The starting design was a 64-residue minibinder whose two helices, joined by a short loop, lay against a largely helical surface of the target, a MAE-28990/MAE-18760-like HEPN domain-containing protein from Actinomycetes. All structures and binding outcomes described here were computed, and none was measured.

Target sequence: MTAEPVQLQLAENALEDIIGTFTRHTMAAAGYKWNHLRHRIIDGPAGDGIAAERAACWLRMISIVEIFGEALLRELDGDTARPVPGSWSQVTNFLKQRHYIDLHDIPGWDRLEACFLVRNAIAHGLGHFTAKQVEKGVPRKIRGAGVAVRDGMVVITAASLASCADVCRRFITDLDAYPQVGRRHG

Starting design: MKEKLKEIIEEIEQYLKDLQIYANWLRNTPSDKKKKKERLEMAANAMNAFTEMKKELEEILKKL

Folding the sequences together gives this model.
Amino acid sequence: MTAEPVQLQLAENALEDIIGTFTRHTMAAAGYKWNHLRHRIIDGPAGDGIAAERAACWLRMISIVEIFGEALLRELDGDTARPVPGSWSQVTNFLKQRHYIDLHDIPGWDRLEACFLVRNAIAHGLGHFTAKQVEKGVPRKIRGAGVAVRDGMVVITAASLASCADVCRRFITDLDAYPQVGRRHG
Amino acid sequence: MKEKLKEIIEEIEQYLKDLQIYANWLRNTPSDKKKKKERLEMAANAMNAFTEMKKELEEILKKL
């Protein structure tokens, strides 16, 4: 299967940034793992940065999607003076209202939403869920998206990072493929 | 000592599988050919380092 052409340079940049992010954090985690194992041979257990690097990778991948969505909205708005979005929710609303792009129609939206929920658990709860989030079924949604939850905490693995990277890249690609995007830069 | 070394060798083996997951993902993901080659070389160098550590531990284990 050949790579799909992208219409915007900023989409191509975002797709590459996902790969670059995964690479940088994978190599950093390898360095922490090497030091961890070396210390176990000599001195016993030392701090392990793998979980922290994986969490940082997840946070940044989601940020790349958010930045792309904001940049796309700005490109589509053009020189029109309009309110700047202050949140991801406003980006989604403005794309629908102003440009007739409903992000909920993109295949994989539910999986991307689950990835955002993982990001929120990392950023706001140190990987733990509040009682309210449990009542709303957040851990169940995350597990349905293939991310382990153990003792009320998200568990990020190499496999779930790869899945997150794929979800992010497919979303960026599908959003870039909208005809509205082609008309502006075609 | 012998059991500790066996546990560390198993941990290296598991981590090599994690690096292989990344490398497979990269091979299957469309990207710039030159950057892909460079990134795969970085992963291979990391895997080689862990493999060498495993071999050293296995030699120590044989002497015990």

On the binder's first helix, E7 and E11 formed salt bridges with target R40, Y15 lay against target A30, K33 and I50, and D18 paired with target R54. Further along, Y22 met target F22, T23 and T26, while W25 sat among target I19, F22, A162, A165 and D166. On the second helix, K35 and R39 paired with target E16, and F50 and M53 covered target W34 and L37. Each trial made substitutions in the working design, the best binder up to that point, and was compared with it.

In trial 1, K4M/F50I was predicted to diminish binding. Binder K4 had donated a hydrogen bond to the backbone of target R40, and F50 had rested against target A30, K33, W34 and L37. The variant could not be placed reliably, so its contacts were unknown. A shorter, branched isoleucine may have covered the patch less well than the ring, although the loss of the lysine could also have mattered.

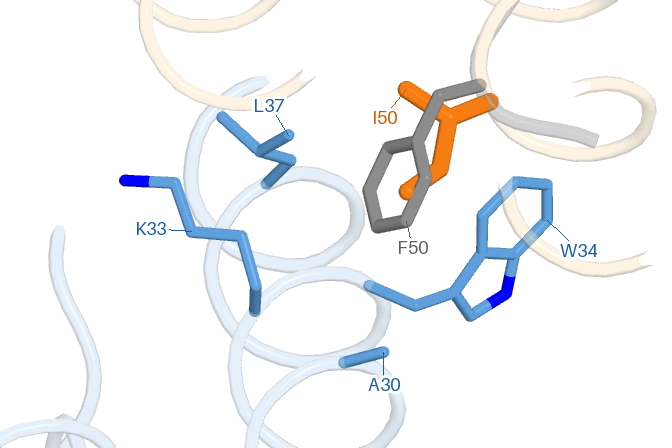
F50I laid onto the earlier design's pose near target A30, K33, W34 and L37, with the old side chain gray, the new one orange and target residues blue. In every panel, a dashed line is a polar contact in that particular model; the text follows the consensus of the predictions, so the two can differ.

In trial 2, K6E/Y22F scored above the starting design and became the working design. Binder position 6 made no lasting target contact with either side chain. Removing the hydroxyl at binder position 22 cost a hydrogen bond to target T23, but the ring stayed against target F22, T23 and T26 and also reached M27. Binder K35 lost its salt bridge to target E16. A less polar ring plausibly suited this fairly hydrophobic surface, though the effects of the two substitutions were not separated.

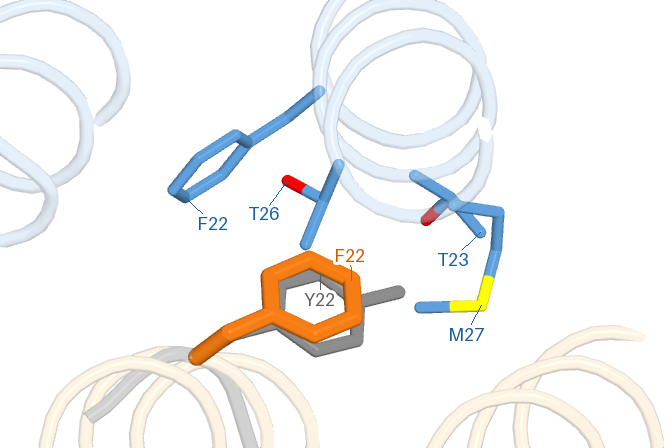
Y22F with target F22, T23, T26 and M27.

Trial 3 introduced Y15Q/M53F, which left computed binding about level and was not kept. Binder Q15 still touched target K33 but gave up the tyrosine's contacts with A30 and I50, including a hydrogen bond to the A30 backbone. Binder F53 met target W34, L37, R38 and I41, as the methionine had. Either both substitutions were neutral or their effects cancelled.

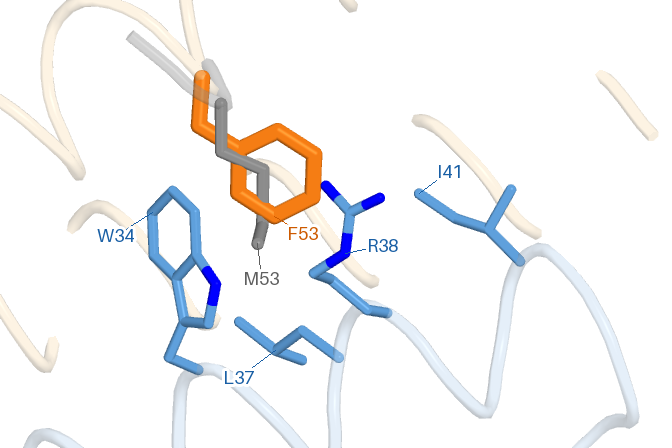
M53F with target W34, L37, R38 and I41.

With R39S/F50I in trial 4, predicted affinity was far lower, and no dependable binding mode emerged. Binder R39 had paired with target E16 while lying across I19 and T23, and serine offered neither the charge nor the reach to do so. F50I had now appeared in two weaker-scoring variants, which suggested a need for the ring without isolating it.

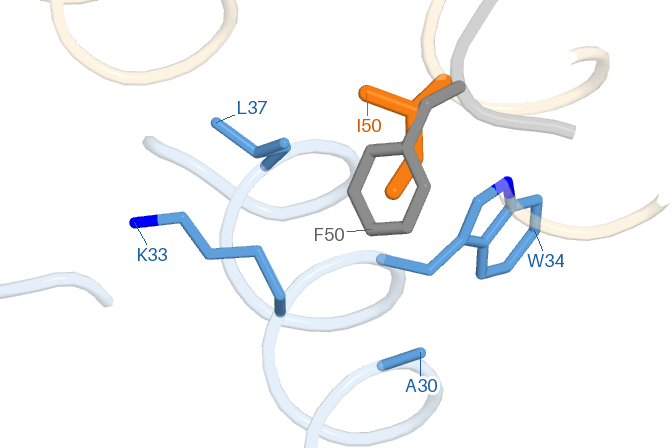
F50I with target A30, K33, W34 and L37.

The F22N/P30D variant of trial 5 was expected to be a weaker binder. Its position on the target was uncertain. Previously, binder F22 had covered the patch around target T23 and T26, and the backbone of P30 had accepted a hydrogen bond from target R169. A small polar asparagine was probably a poor replacement for the ring, and removing proline may also have loosened the loop.

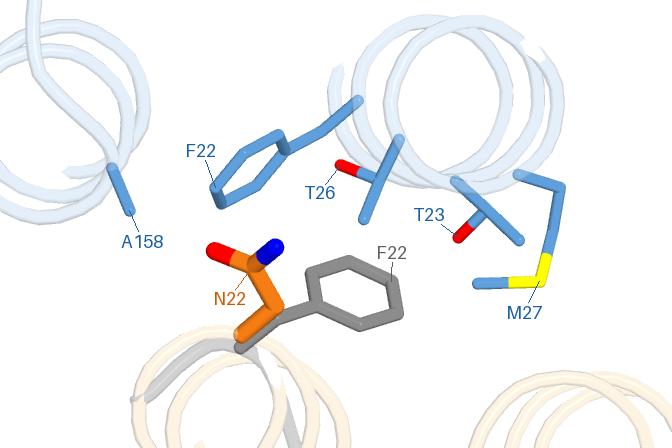
F22N laid onto the earlier design's pose, with target F22, T23, T26, M27 and A158.

In trial 6, R39K/A46D sent computed binding down. Binder K39 still lay on target I19 and T23 but, despite its positive charge, did not keep the salt bridge to E16. Binder position 46 only grazed target M27 and A30 before and after. Among other shifts, binder E56 lost a salt bridge to target R38 and K4 gained one to target D43. Losing the arginine's pairing, or placing a carboxylate near nonpolar residues, could have explained the decline.

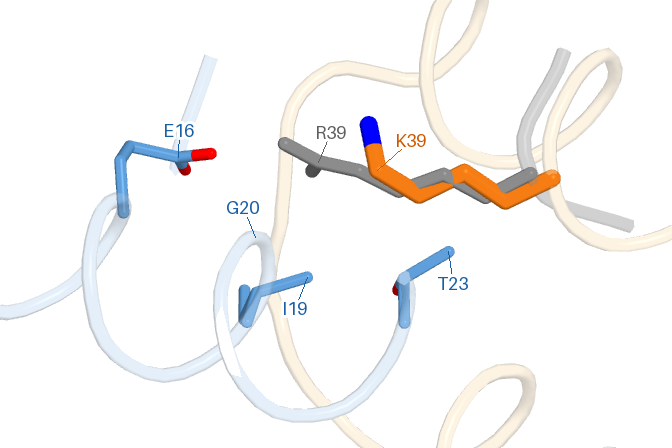
R39K with target E16, I19, G20 and T23.

Trial 7, E7Q/L19F, scored about the same as the working design and was not carried forward. Binder position 7 remained at the fringe of target R40. The new F19 ring settled on target T26 and M27, but binder F22 lost contact with target M27, and Y15 lost its hydrogen bond to target A30. The added packing may simply have displaced existing interactions.

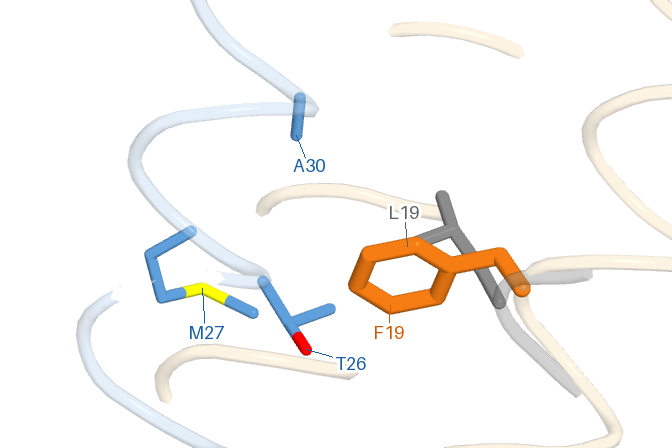
L19F with target T26, M27 and A30.

In trial 8, F22Q alone was predicted to diminish binding. The glutamine kept contact with target F22 and T26 but not T23 or M27. Gains elsewhere, including a hydrogen bond from binder W25 to the backbone of target A162, did not compensate. This single substitution supported the inference that the site preferred a broad aromatic face to a polar amide.

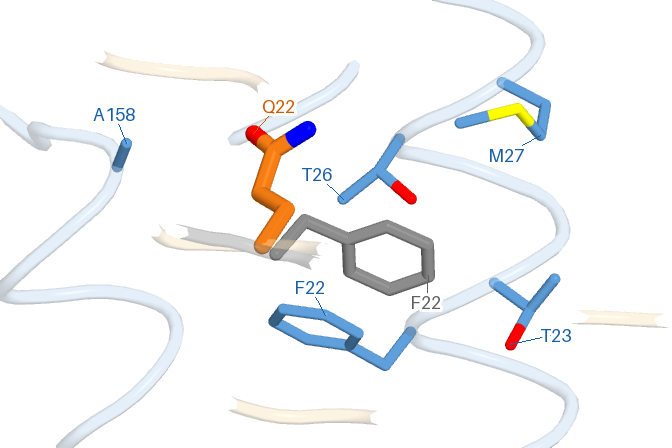
F22Q with target F22, T23, T26, M27 and A158.

After I21M/S31F in trial 9, predicted affinity was essentially unchanged, and the working design stood. Both original residues had been marginal to the interface. Binder M21 now lay against target A158 and A159, and F31 in the loop reached target I19. Extra hydrophobic contact at these edges apparently added little.

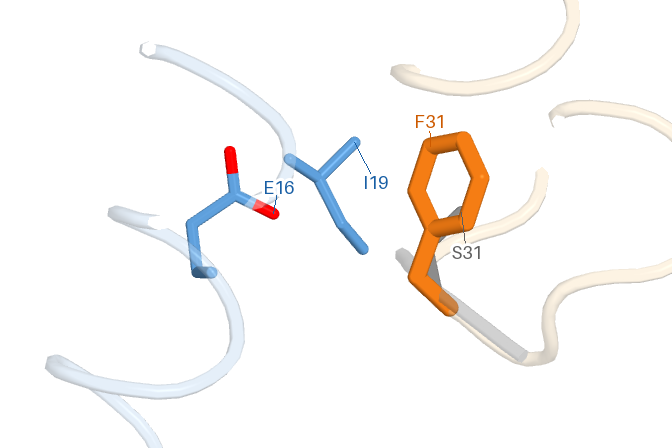
S31F with target E16 and I19.

In trial 10, E11K/P30E was predicted to boost binding greatly, and both substitutions entered the working design. Binder E11 had formed salt bridges with target K33 and R40 and touched L37, whereas K11 had no stable partner. Binder E30 lost the proline's backbone hydrogen bond to target R169 and lay on I19, close to the like charge of target E16. Elsewhere, binder K35 regained its salt bridge to target E16 and I12 met target L37, while binder K4 and I8 lost their contacts around target R40. The contacts did not readily explain so large a gain, and neither substitution could be credited alone.

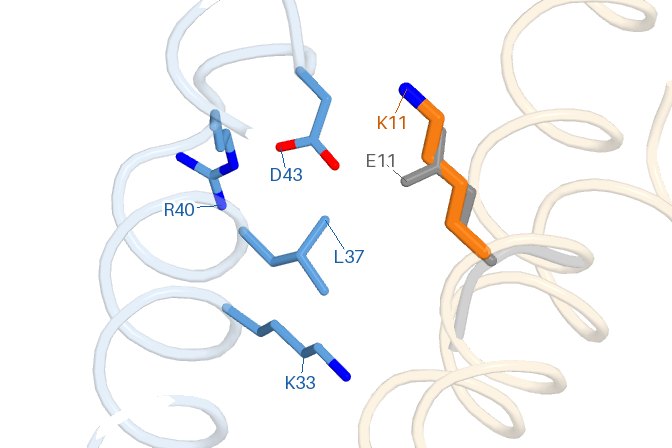
E11K with target K33, L37, R40 and D43.

Trial 11 introduced D18Y/T29H, which scored far below the new working design and yielded no trustworthy pose. Binder D18 had paired with target R54 beside A158, and T29 had fitted against target I19 and R169. Tyrosine removed the charge needed for that salt bridge, and either larger side chain may have crowded its site.

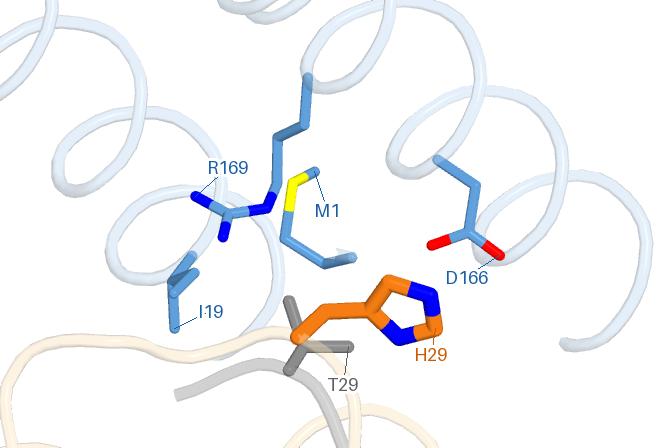
T29H laid onto the earlier design's pose, with target M1, I19, D166 and R169.

With W25M/R39S in trial 12, computed binding went down sharply, and the variant's placement was unresolved. Binder W25 had contacted target I19, F22, A162, A165 and R169, with hydrogen bonds to D166 and the A162 backbone. Methionine lacked both the indole's flat surface and its hydrogen-bond donor, while serine again removed the charge facing target E16. Either loss could have been responsible.

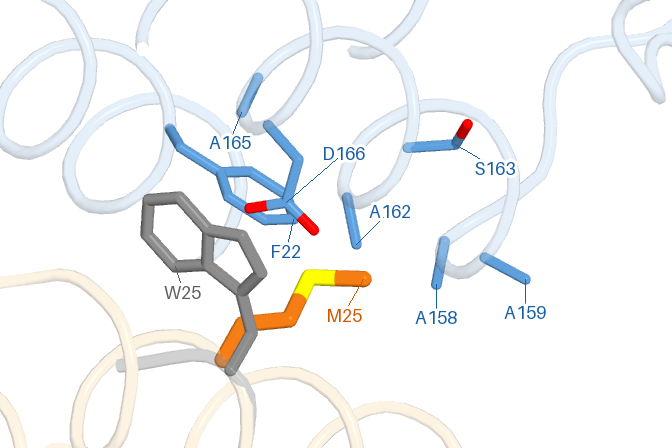
W25M laid onto the earlier design's pose, with target residues including F22, A162, A165 and D166.

The D18N/F22V variant of trial 13 was expected to be a much weaker binder. It could not be positioned with any certainty. Asparagine preserved the size of binder D18 but not its charge toward target R54, and valine was probably too short to span target F22, T23 and T26 as the ring had. The result was consistent with earlier trials at both positions, without showing which mattered more.

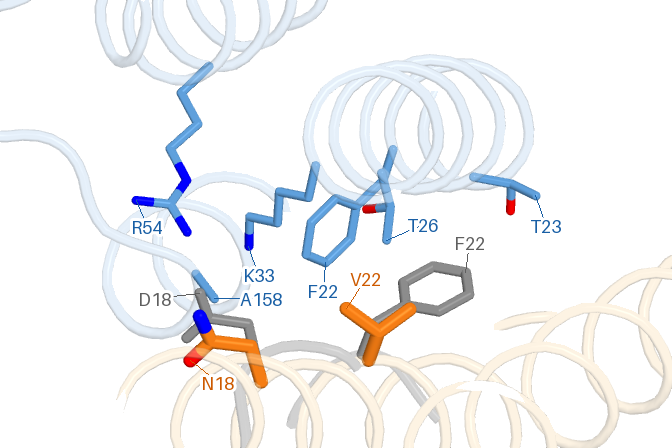
F22V and D18N laid onto the earlier design's pose, with target F22, T23, T26, K33, R54 and A158.

In trial 14, M53F alone gave higher predicted affinity and joined the working design. The methionine had touched target W34 and L37, and the phenylalanine kept both and added R38. Binder K11 also came against target L37, as I12 and F50 left it. A rigid ring probably covered the surface beside target W34 more fully. In trial 3, Y15Q may have masked this benefit, although the rest of the sequence also differed.

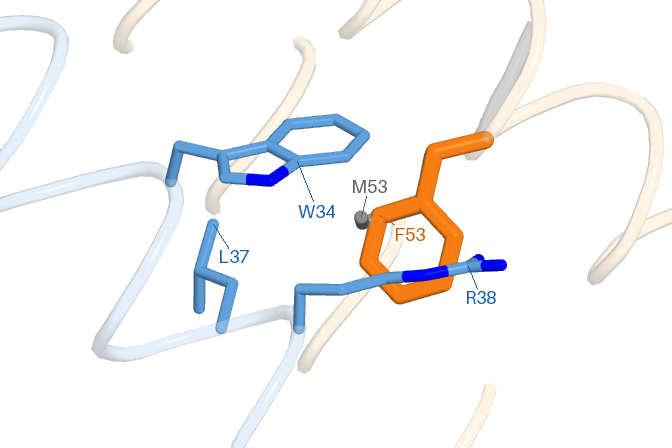
M53F with target W34, L37 and R38.

In trial 15, I21K/E56D scored far below the working design. Binder I21 had rested on target A158 and E56 had paired with target R38, but neither replacement held a consistent contact. Binder Y15 also shifted from target A30 and I50 toward L37, losing its hydrogen bond. Aspartate was probably too short to reach the arginine, and lysine may have been ill suited to a small nonpolar site.

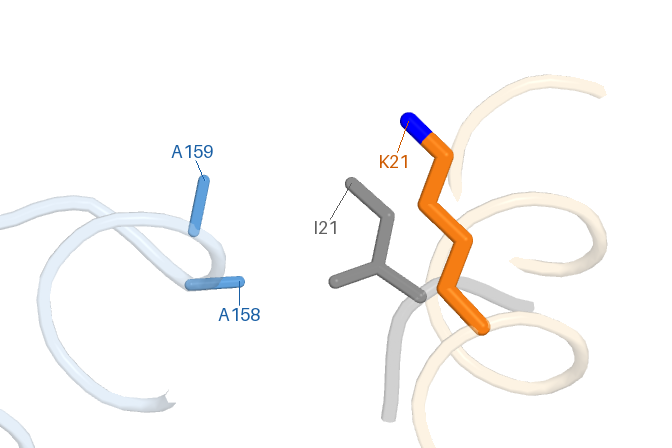
I21K with target A158 and A159.

The best design overall was that of trial 14, which carried K6E/E11K/Y22F/P30E/M53F. It was expected to be a much stronger binder than the starting design, and its interface was modelled with confidence.

Final design: MKEKLEEIIEKIEQYLKDLQIFANWLRNTESDKKKKKERLEMAANAMNAFTEFKKELEEILKKL

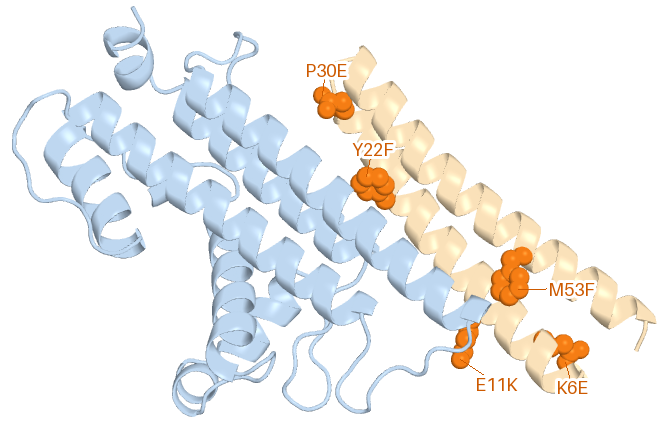
The whole final complex, with the target pale blue, the binder pale orange and side chains that differ from the start as orange spheres.

Taken together, the predictions favored aromatic side chains along the target's helices: phenylalanine at binder position 22 against target F22, T23 and T26, and at position 53 against target W34, L37 and R38. Single substitutions supported both. Paired substitutions suggested keeping binder W25 near target A162 and D166, F50 beside target W34 and, more tentatively, Y15 at target A30. They also pointed to charged partners of sufficient reach, namely binder D18 for target R54, R39 for target E16 and E56 for target R38, and to a nonpolar residue at binder position 21. Binder K11 and E30 were favored as a pair, for reasons that remained unclear. The predictions argued against shrinking the interface rings, putting an amide at binder position 22, or neutralizing or shortening those charged partners, and they showed no clear reward for extra hydrophobic bulk at the edges.